The starting design is an antibody Fv directed at a plasmid stabilization protein from Planctomycetia. All structures here are computed, and each effect on binding reflects how a predicted interface was rated, not a measurement.

Target: MKPTTLHEDAEAELCQALEYYAGQRPGLDGEFRREFEEALKRIRENPLTYAVEDDDGVRYCPLRRFPYTLVYVDLNDCVWVAAMAHQHRRPRYWAIRRPSV

Starting design: VH: DVQLQESGPSLVKPSQTLSLTCSVTGDSITRDFWSWIRKFPGNRLEYMGFVSSGGFALYNPSLKSRISITRDTSKNQYYLDLNSVTTEDTATYYCANWSFDYWGQGTLVTVSA VL: DIVLTQSPATLSVTPGNSVSLSCRASQSVSEDLHWYQQKSHESPRLLIKYANQLQSGIPSRFSGSGSGTDFTLSINSVETEDFGMYFCQQVYNSASTFGGGTKLEIK

The two are predicted to dock like this:
């Protein structure tokens, strides 16, 4: 099972979401974290679960109860997460992002 | 194969900053998020916070005004700074990953005049 | 802060018998509760995530149950390597807290 890694800006988006939900209601940040961990587990166990949509190898794993999507690519050495994309962000705003290795 | 090891002073004076290092071997710290936990005398454990591989940190609100968790990817290390310590900060400090699968052995820090 | 109360504080058991350890939260934490074992001079070892998810490498004699405010760690047929401290942790919010622990010792 290959590792998952996040782009630095995807990490920032995750941490900002955790901070936001902690401020909305007690425990909501924990619910968000659990869904994120479950989504990571799904794409790590079977990276091909979600179809490539745009011929660039990018795949989309939406969270169930939160308006976020894991934007990822199945690379040879890892499952690389390019974004924790909120549904209201510009389409493909993360497209400039590249894996550091 | 991932191993964590805490290091730093065993004795710190009140009002000073407690600074600890966690050295990670067996994998790059860029592949996970990294936490600090402490255990007080009497077996009470406290989660302190974490830092992401990119350097973003979130802290337990009870410590937010005094705590900093940072990392240096070139050294494969991450750090705890706890400001303005008192004797109540005497504890064994552990580093661990974000999911708590890997823990260091712990280092005892005593805060005493 | 959410207070976790573990009971009993000490539990003496003969190897081969089964035991249950209790963790009670001062308010609902949903299913967001982890269990740890810590033996003398060792770091904590994660046993159970999210009330009932047994971690890889943990013997199947360990199991977890509960939700809301009442949680149980069960050990079927205690073995000599199981003696030590057991802690619960709520991960319901960023002010995560731990219980005071239960010492499991040989009778």
């Amino acid at each position: 099972m290959k590792p998952t890694t996040l782009h630095e800006d995807a990490e920032a988006e995750l941490c900002q979401a955790l901070e936001y939900y902690a401020g909305q209601r007690p425990g909501l940040d924990g619910e968000f974290r659990r869904e994120f961990e479950e989504a990571l587990k799904r794409i790590r166990e079977n990276p091909l679960t979600y179809a490539v949509e745009d011929d660039d190898g990018v795949r989309y794993c939406p969270l169930r109860r939160f308006p976020y999507t894991l934007v990822y690519v199945d690379l040879n050495d890892c499952v690389w997460v390019a974004a924790m994309a909120h549904q209201h962000r510009r389409p493909r705003y993360w497209a400039i992002r590249r894996p550091s290795v | 194969d991932v191993q964590l090891q805490e290091s730093g002073p065993s004795l710190v004076k009140p009002s000073q900053t407690l600074s600890l290092t966690c050295s990670v071997t067996g994998d790059s710290i860029t592949r996970d998020f990294w936490s600090w936990i402490r255990k007080f005398p009497g077996n009470r454990l406290e989660y302190m916070g974490f830092v992401s591989s990119g350097g973003f940190a979130l802290y337990n609100p009870s410590l937010k005004s005094r705590i900093s968790i940072t990392r240096d990817t070139s050294k494969n290390q991450y750090y705890l700074d706890l400001n303005s310590v008192t004797t109540e900060d005497t504890a064994t400090y552990y580093c661990a990953n974000w999911s708590f699968d890997y823990w260091g052995q712990g280092t005892l820090v005593t805060v005493s005049a | 802060d959410i207070v976790l109360t573990q009971s009993p504080a000490t539990l003496s058991v003969t190897p081969g018998n089964s035991v249950s350890l209790s963790c009670r939260a001062s308010q609902s934490v949903s299913e967001d509760l982890h269990w740890y074992q810590q033996k003398s001079h060792e770091s904590p070892r994660l046993l159970i995530k999210y009330a009932n998810q047994l971690q890889s490498g943990i013997p199947s004699r360990f199991s977890g149950s509960g939700s809301g405010t009442d949680f149980t760690l069960s050990i079927n047929s205690v073995e000599t390597e199981d003696f030590g401290m057991y802690f619960c942790q709520q991960v319901y919010n960023s002010a995560s807290t731990f219980g005071g622990g239960t010492k499991l010792e040989i009778k």

Heavy- and light-chain residues carry H: and L: and are numbered sequentially along each chain. Target residues have no prefix.

The Fv sits across two helical stretches. On the first, H:S52, H:S53 and the H:G54 backbone hydrogen-bond to E11, while H:F33, H:F50, H:F56 and H:L58 cover the surface from E11 to E19. On the second, H:W98 lies against R33 and F36, L:E31 and L:D32 form salt bridges with R34, and L:Y50 hydrogen-bonds to E37. CDR-L3 meets the turn between them.

## Candidate 1

H:L58F/L:Y50H is predicted to diminish binding sharply. H:L58 in CDR-H2 rests on C15, L18 and E19, while L:Y50 in CDR-L2 lies on R34 and bonds to E37. Phenylalanine may crowd the helix and histidine may fall short of E37, but the variant has no reliable pose to check.

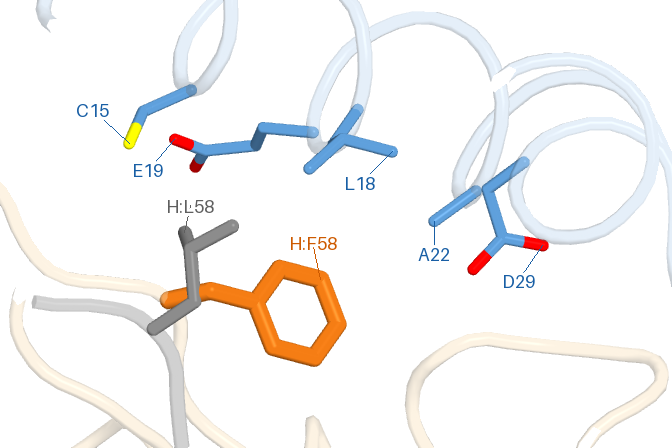
H:L58F near C15, L18 and E19, with the old side chain gray, the new one orange and target residues blue. In every panel, a dashed line is a polar contact in that particular model; the text follows the consensus of the predictions, so the two can differ.

## Candidate 2

With H:S52R/L:Y92V, predicted binding falls steeply. The pair removes a small hydrogen-bond partner of E11 and the ring covering P26 and G27. Arginine complements glutamate in charge but may not fit serine's space. No dependable pose emerges.

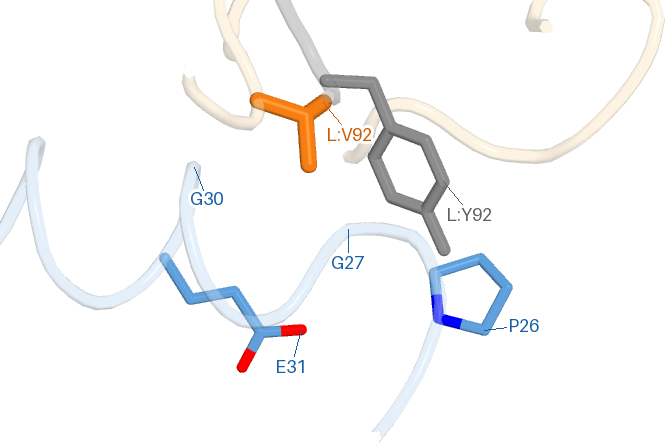
L:Y92V, overlaid on the earlier pose, near P26 and G27.

## Candidate 3

H:F50R/H:W98F is predicted to diminish binding greatly. The first mutation puts a charge where a ring meets nonpolar C15, and the second shrinks the CDR-H3 ring against R33 and F36. Either could undermine hydrophobic packing, and the model cannot place this Fv with confidence.

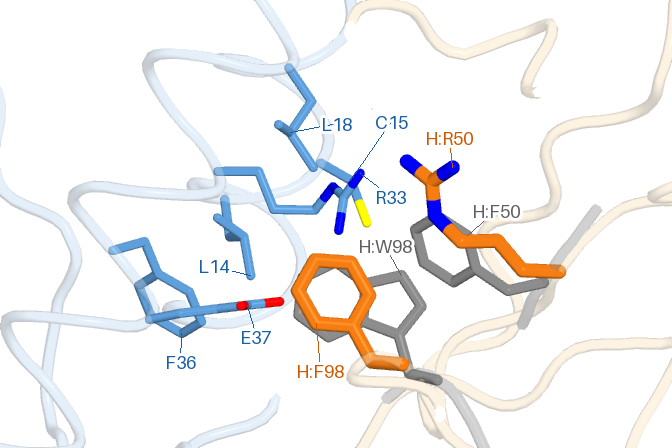
H:W98F and H:F50R near C15, R33 and F36.

## Candidate 4

For H:F33G/H:S53T, the prediction is a large loss of binding. Glycine strips away the CDR-H1 ring lying on E11 and L14, and threonine adds a branch beside the hydroxyl that bonds to E11. A cavity is a plausible cause, though the pose is too uncertain to tell.

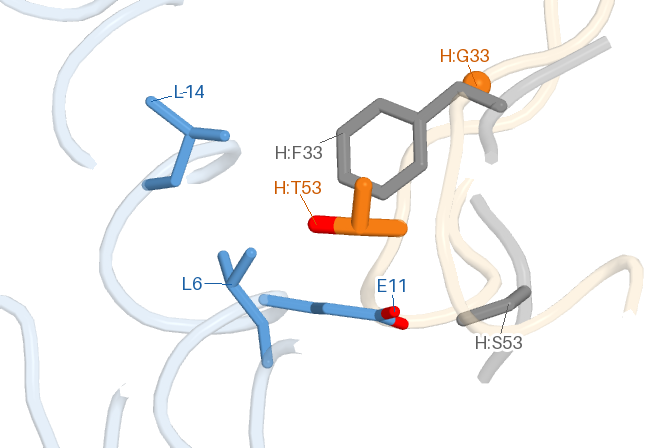
H:F33G and H:S53T, overlaid on the earlier pose, near E11 and L14.

## Candidate 5

L:S30Y/L:Y92R leaves predicted binding about the same. L:S30 only grazes R34, and its replacement finds no stable partner. L:R92 gives up P26, keeps G27, and gains a backbone hydrogen bond with G30 and a salt bridge with E31. It also approaches R25, where repulsion may offset those gains. The starting design remains the current lead.

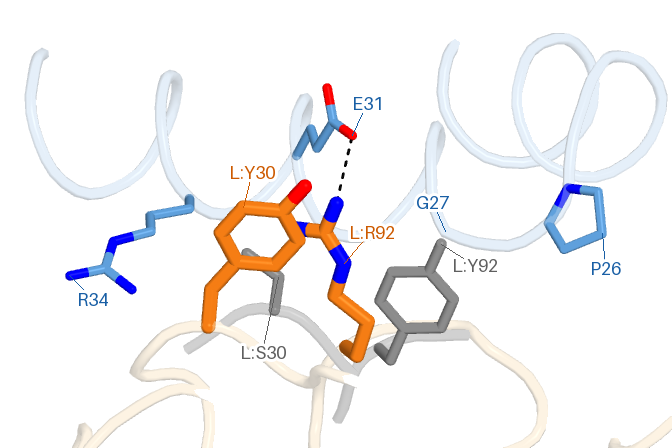
L:Y92R and L:S30Y near G27, E31 and R34.

## Candidate 6

H:L58Y/L:S94M is predicted to have little effect on binding. H:Y58 loses leucine's hold on C15, L18 and E19. However, L:M94 reaches L18 while keeping the backbone bond to D29, and H:F33 picks up C15. The neighbors may compensate for the lost packing.

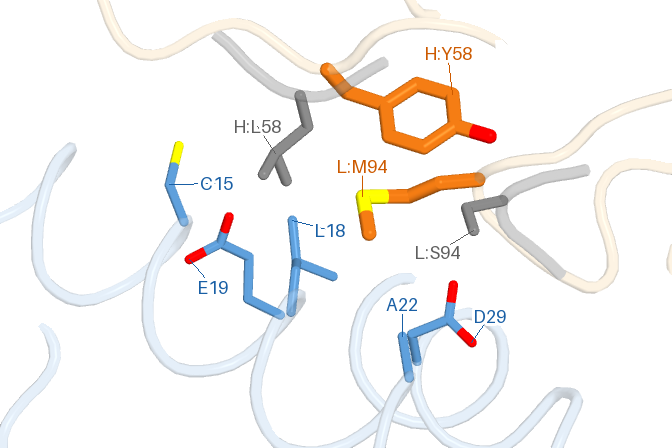
L:S94M and H:L58Y near C15, L18, E19 and D29.

## Candidate 7

Predicted binding holds roughly steady with H:S53R/H:G54A. Both backbones bond to E11, and H:R53 adds a salt bridge to it, while L:Y50 gains packing on E37. Meanwhile H:S52 loses its E11 bond and H:L58 slips off L18, so arginine may simply trade one interaction for another.

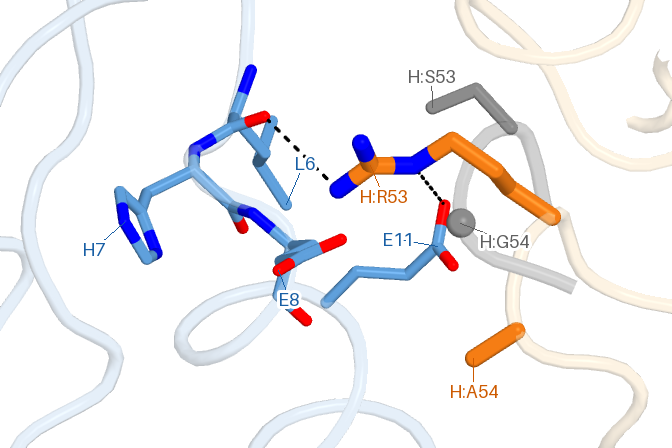
H:S53R and H:G54A near E8 and E11.

## Candidate 8

H:S53A/H:G54A is predicted to boost binding strongly. Both alanines bond to E11 through the backbone, H:A54 now touches E8, and H:F56 gains contact with E11. This differs from candidate 7 only at H:53, where a small residue appears to let the loop settle better than arginine does. It becomes the current lead.

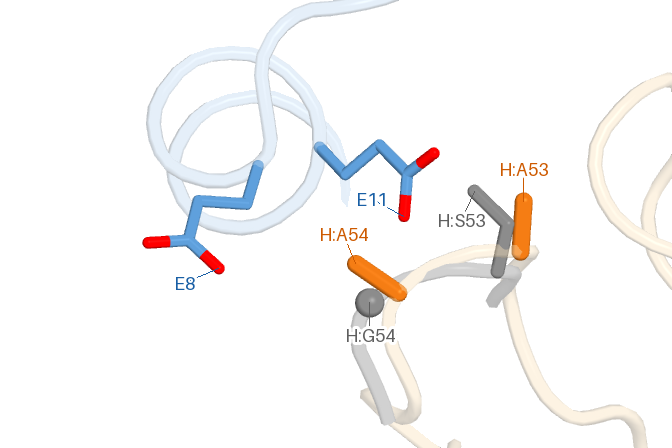
H:G54A and H:S53A near E8 and E11.

## Candidate 9

H:A53F/H:A54G/L:Y92M is predicted to diminish binding severely. It puts a bulky ring in the turn around E11, removes the methyl against E8, and replaces a tyrosine that, in the current lead, covers G27 and bonds to the P26 backbone. Without a credible pose, these effects cannot be separated.

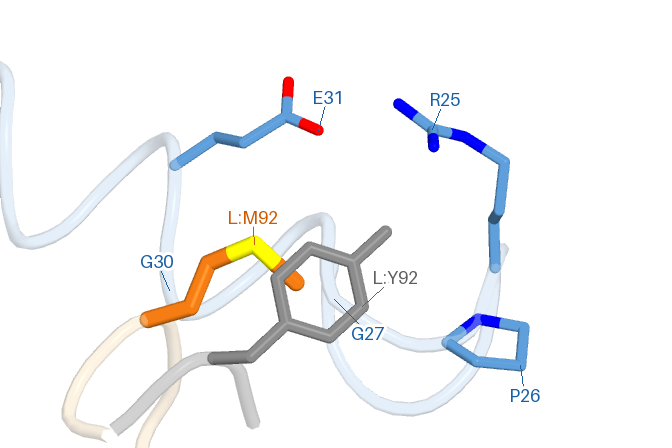
L:Y92M, overlaid on the earlier pose, near P26, G27 and G30.

## Candidate 10

The model predicts a boost in binding from H:A53S/H:L58I/L:S94A. The restored serine adds a side-chain hydrogen bond to E11 alongside its backbone bond. H:I58 covers C15, L18 and E19 as leucine does, and L:A94 keeps the backbone bond to D29. The hydroxyl is the visible gain, though any of the mutations may contribute. All carry forward into the current lead.

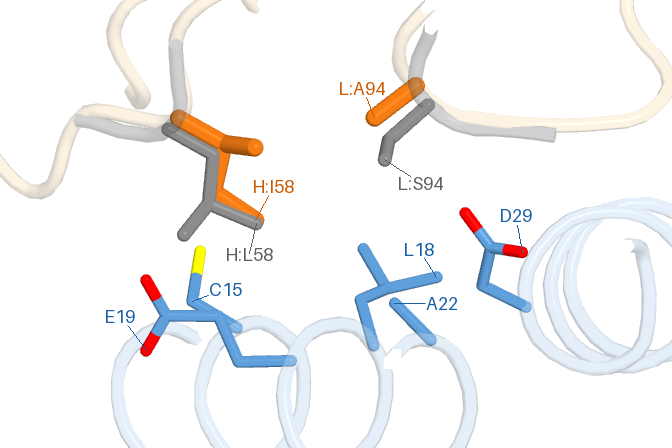
H:L58I and L:S94A near C15, L18, E19 and D29.

## Candidate 11

H:F50W/L:Y50F/L:A94Q brings a large drop in predicted binding. H:W50 reaches L18 as well as C15, L:Q94 bonds to E19, and L:K49 forms a salt bridge with E37. Against these gains, L:F50 lacks the hydroxyl that bonds to E37. That loss or crowding may matter, but the contacts do not fully explain the result.

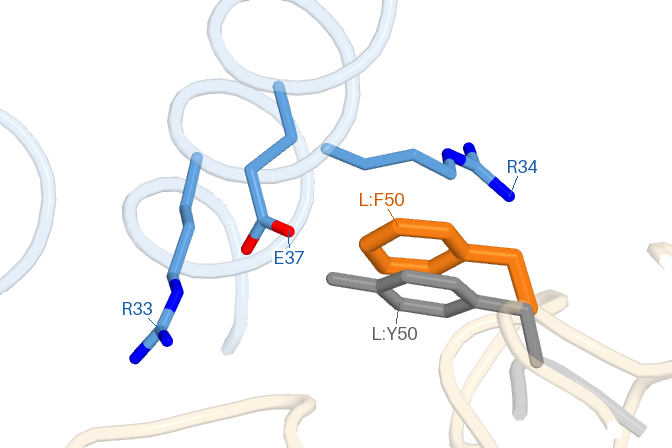
L:Y50F near R33, R34 and E37.

## Candidate 12

H:S99G/L:Y92N is predicted to boost binding. H:99 only brushes R33 before and after. L:N92 lets go of P26 but keeps G27 and the backbone bond with G30. Elsewhere, framework residue L:K49 pairs with E37 and L:Y50 packs against it. Smaller side chains may let the light chain seat more closely. Both mutations join the current lead.

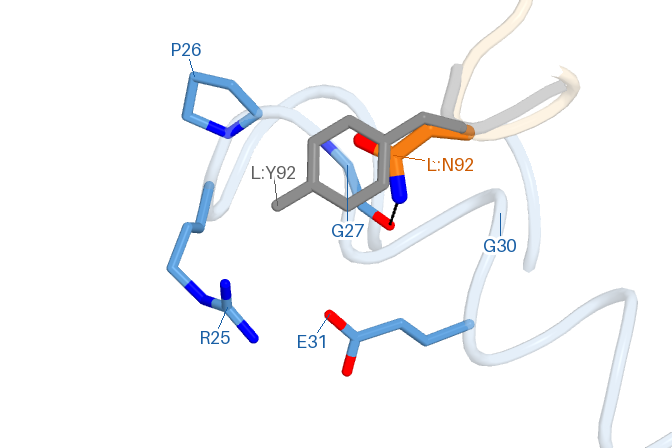
L:Y92N near P26, G27 and G30.

## Candidate 13

With H:I58F/H:W98L, binding is predicted to diminish markedly. H:W98 spans both helices in the current lead, touching L14, R33 and F36, and leucine probably cannot fill that space. Phenylalanine at H:58 again accompanies an unreliable pose, so either mutation could be responsible.

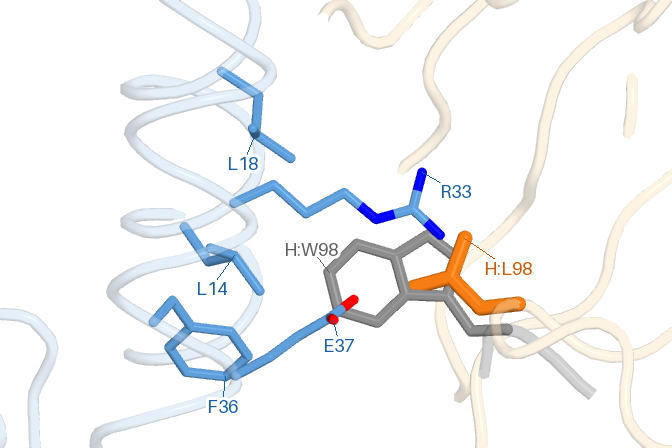
H:W98L near L14, R33 and F36.

## Candidate 14

H:F33V/L:Q53R greatly diminishes predicted binding. L:R53 turns a glancing contact with E38 into a salt bridge, but H:V33 has no lasting contact where phenylalanine covers E11 and L14. As in candidate 4, losing this ring is the likelier cause, and a peripheral charge pair does not seem to compensate.

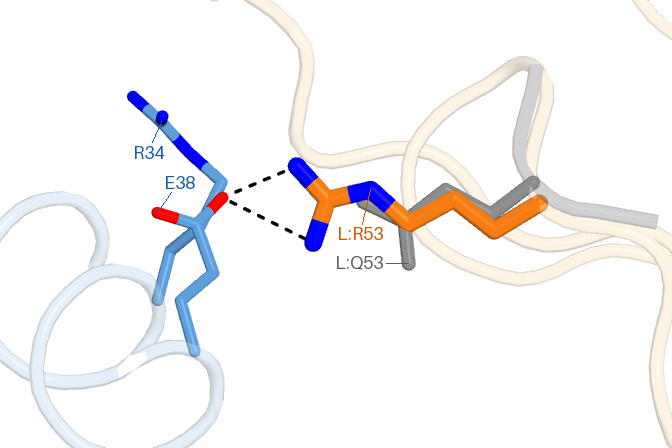
L:Q53R near R34 and E38.

## Candidate 15

H:A54G/L:N92Y is predicted to diminish binding substantially. H:G54 keeps the backbone bond to E11 but loses E8, while L:Y92 makes the same G27 and G30 contacts as asparagine. The missing methyl is the visible difference, although the larger residue at L:92 may also cost something.

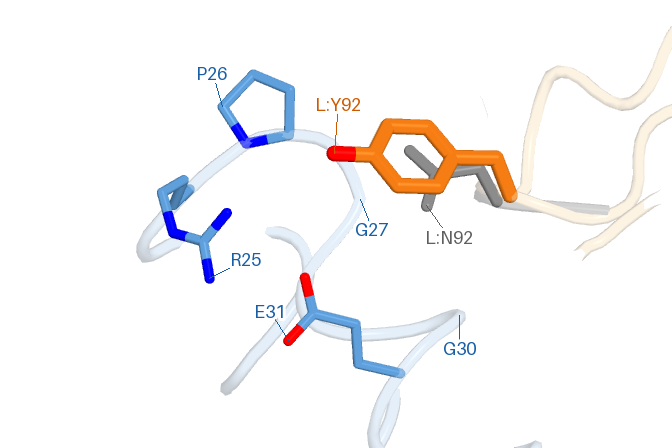
L:N92Y near G27 and G30.

## Candidate 16

For H:A54G/L:D32N, predicted binding is far weaker. The E8 contact disappears again. Neutral L:N32 cannot keep the salt bridge with R34, and L:S30 loses its hydrogen bond to that arginine too. Both sites plausibly contribute.

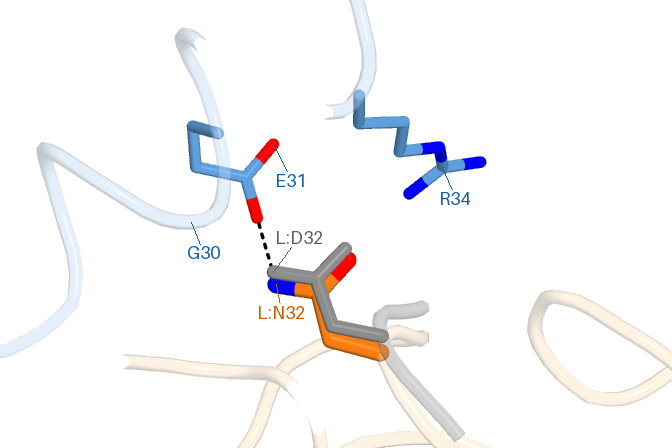
L:D32N near G30, E31 and R34.

## What the target asks of a binder

Candidate 12 is the best design overall, with a confidently modelled interface and much stronger predicted binding than the start. Its net mutations are H:G54A/H:L58I/H:S99G/L:Y92N/L:S94A.

Final design: VH: DVQLQESGPSLVKPSQTLSLTCSVTGDSITRDFWSWIRKFPGNRLEYMGFVSSAGFAIYNPSLKSRISITRDTSKNQYYLDLNSVTTEDTATYYCANWGFDYWGQGTLVTVSA VL: DIVLTQSPATLSVTPGNSVSLSCRASQSVSEDLHWYQQKSHESPRLLIKYANQLQSGIPSRFSGSGSGTDFTLSINSVETEDFGMYFCQQVNNAASTFGGGTKLEIK

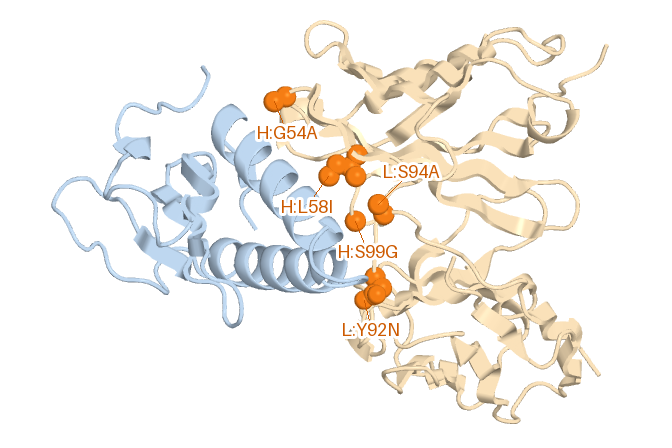
The final complex, with the target pale blue, the binder pale orange and side chains that differ from the start as orange spheres.

Mutations are always tested in groups here, so preferences at single positions remain inferences. Around E11, the predictions favor a compact CDR-H2 turn, with serine at H:52, serine or alanine at H:53, and alanine at H:54 against E8. Every candidate that reverts that alanine to glycine fares much worse.

Across A12, L14, C15, L18 and F36, they favor hydrophobic cover from H:F33, H:F50, H:F56 and H:W98, with a branched aliphatic residue at H:58. On the charged helix, they favor acidic L:D32 facing R34, and the L:Y50 hydroxyl and L:K49 facing E37. CDR-L3 relies largely on backbone bonds, and the best design has modest side chains at L:92 and L:94.

The predictions argue against shrinking H:F33 or H:W98, putting charge or extra bulk at H:50, crowding the E11 turn, and neutralizing L:D32. Added salt bridges bring no net predicted benefit when existing packing or hydrogen bonds are lost alongside them.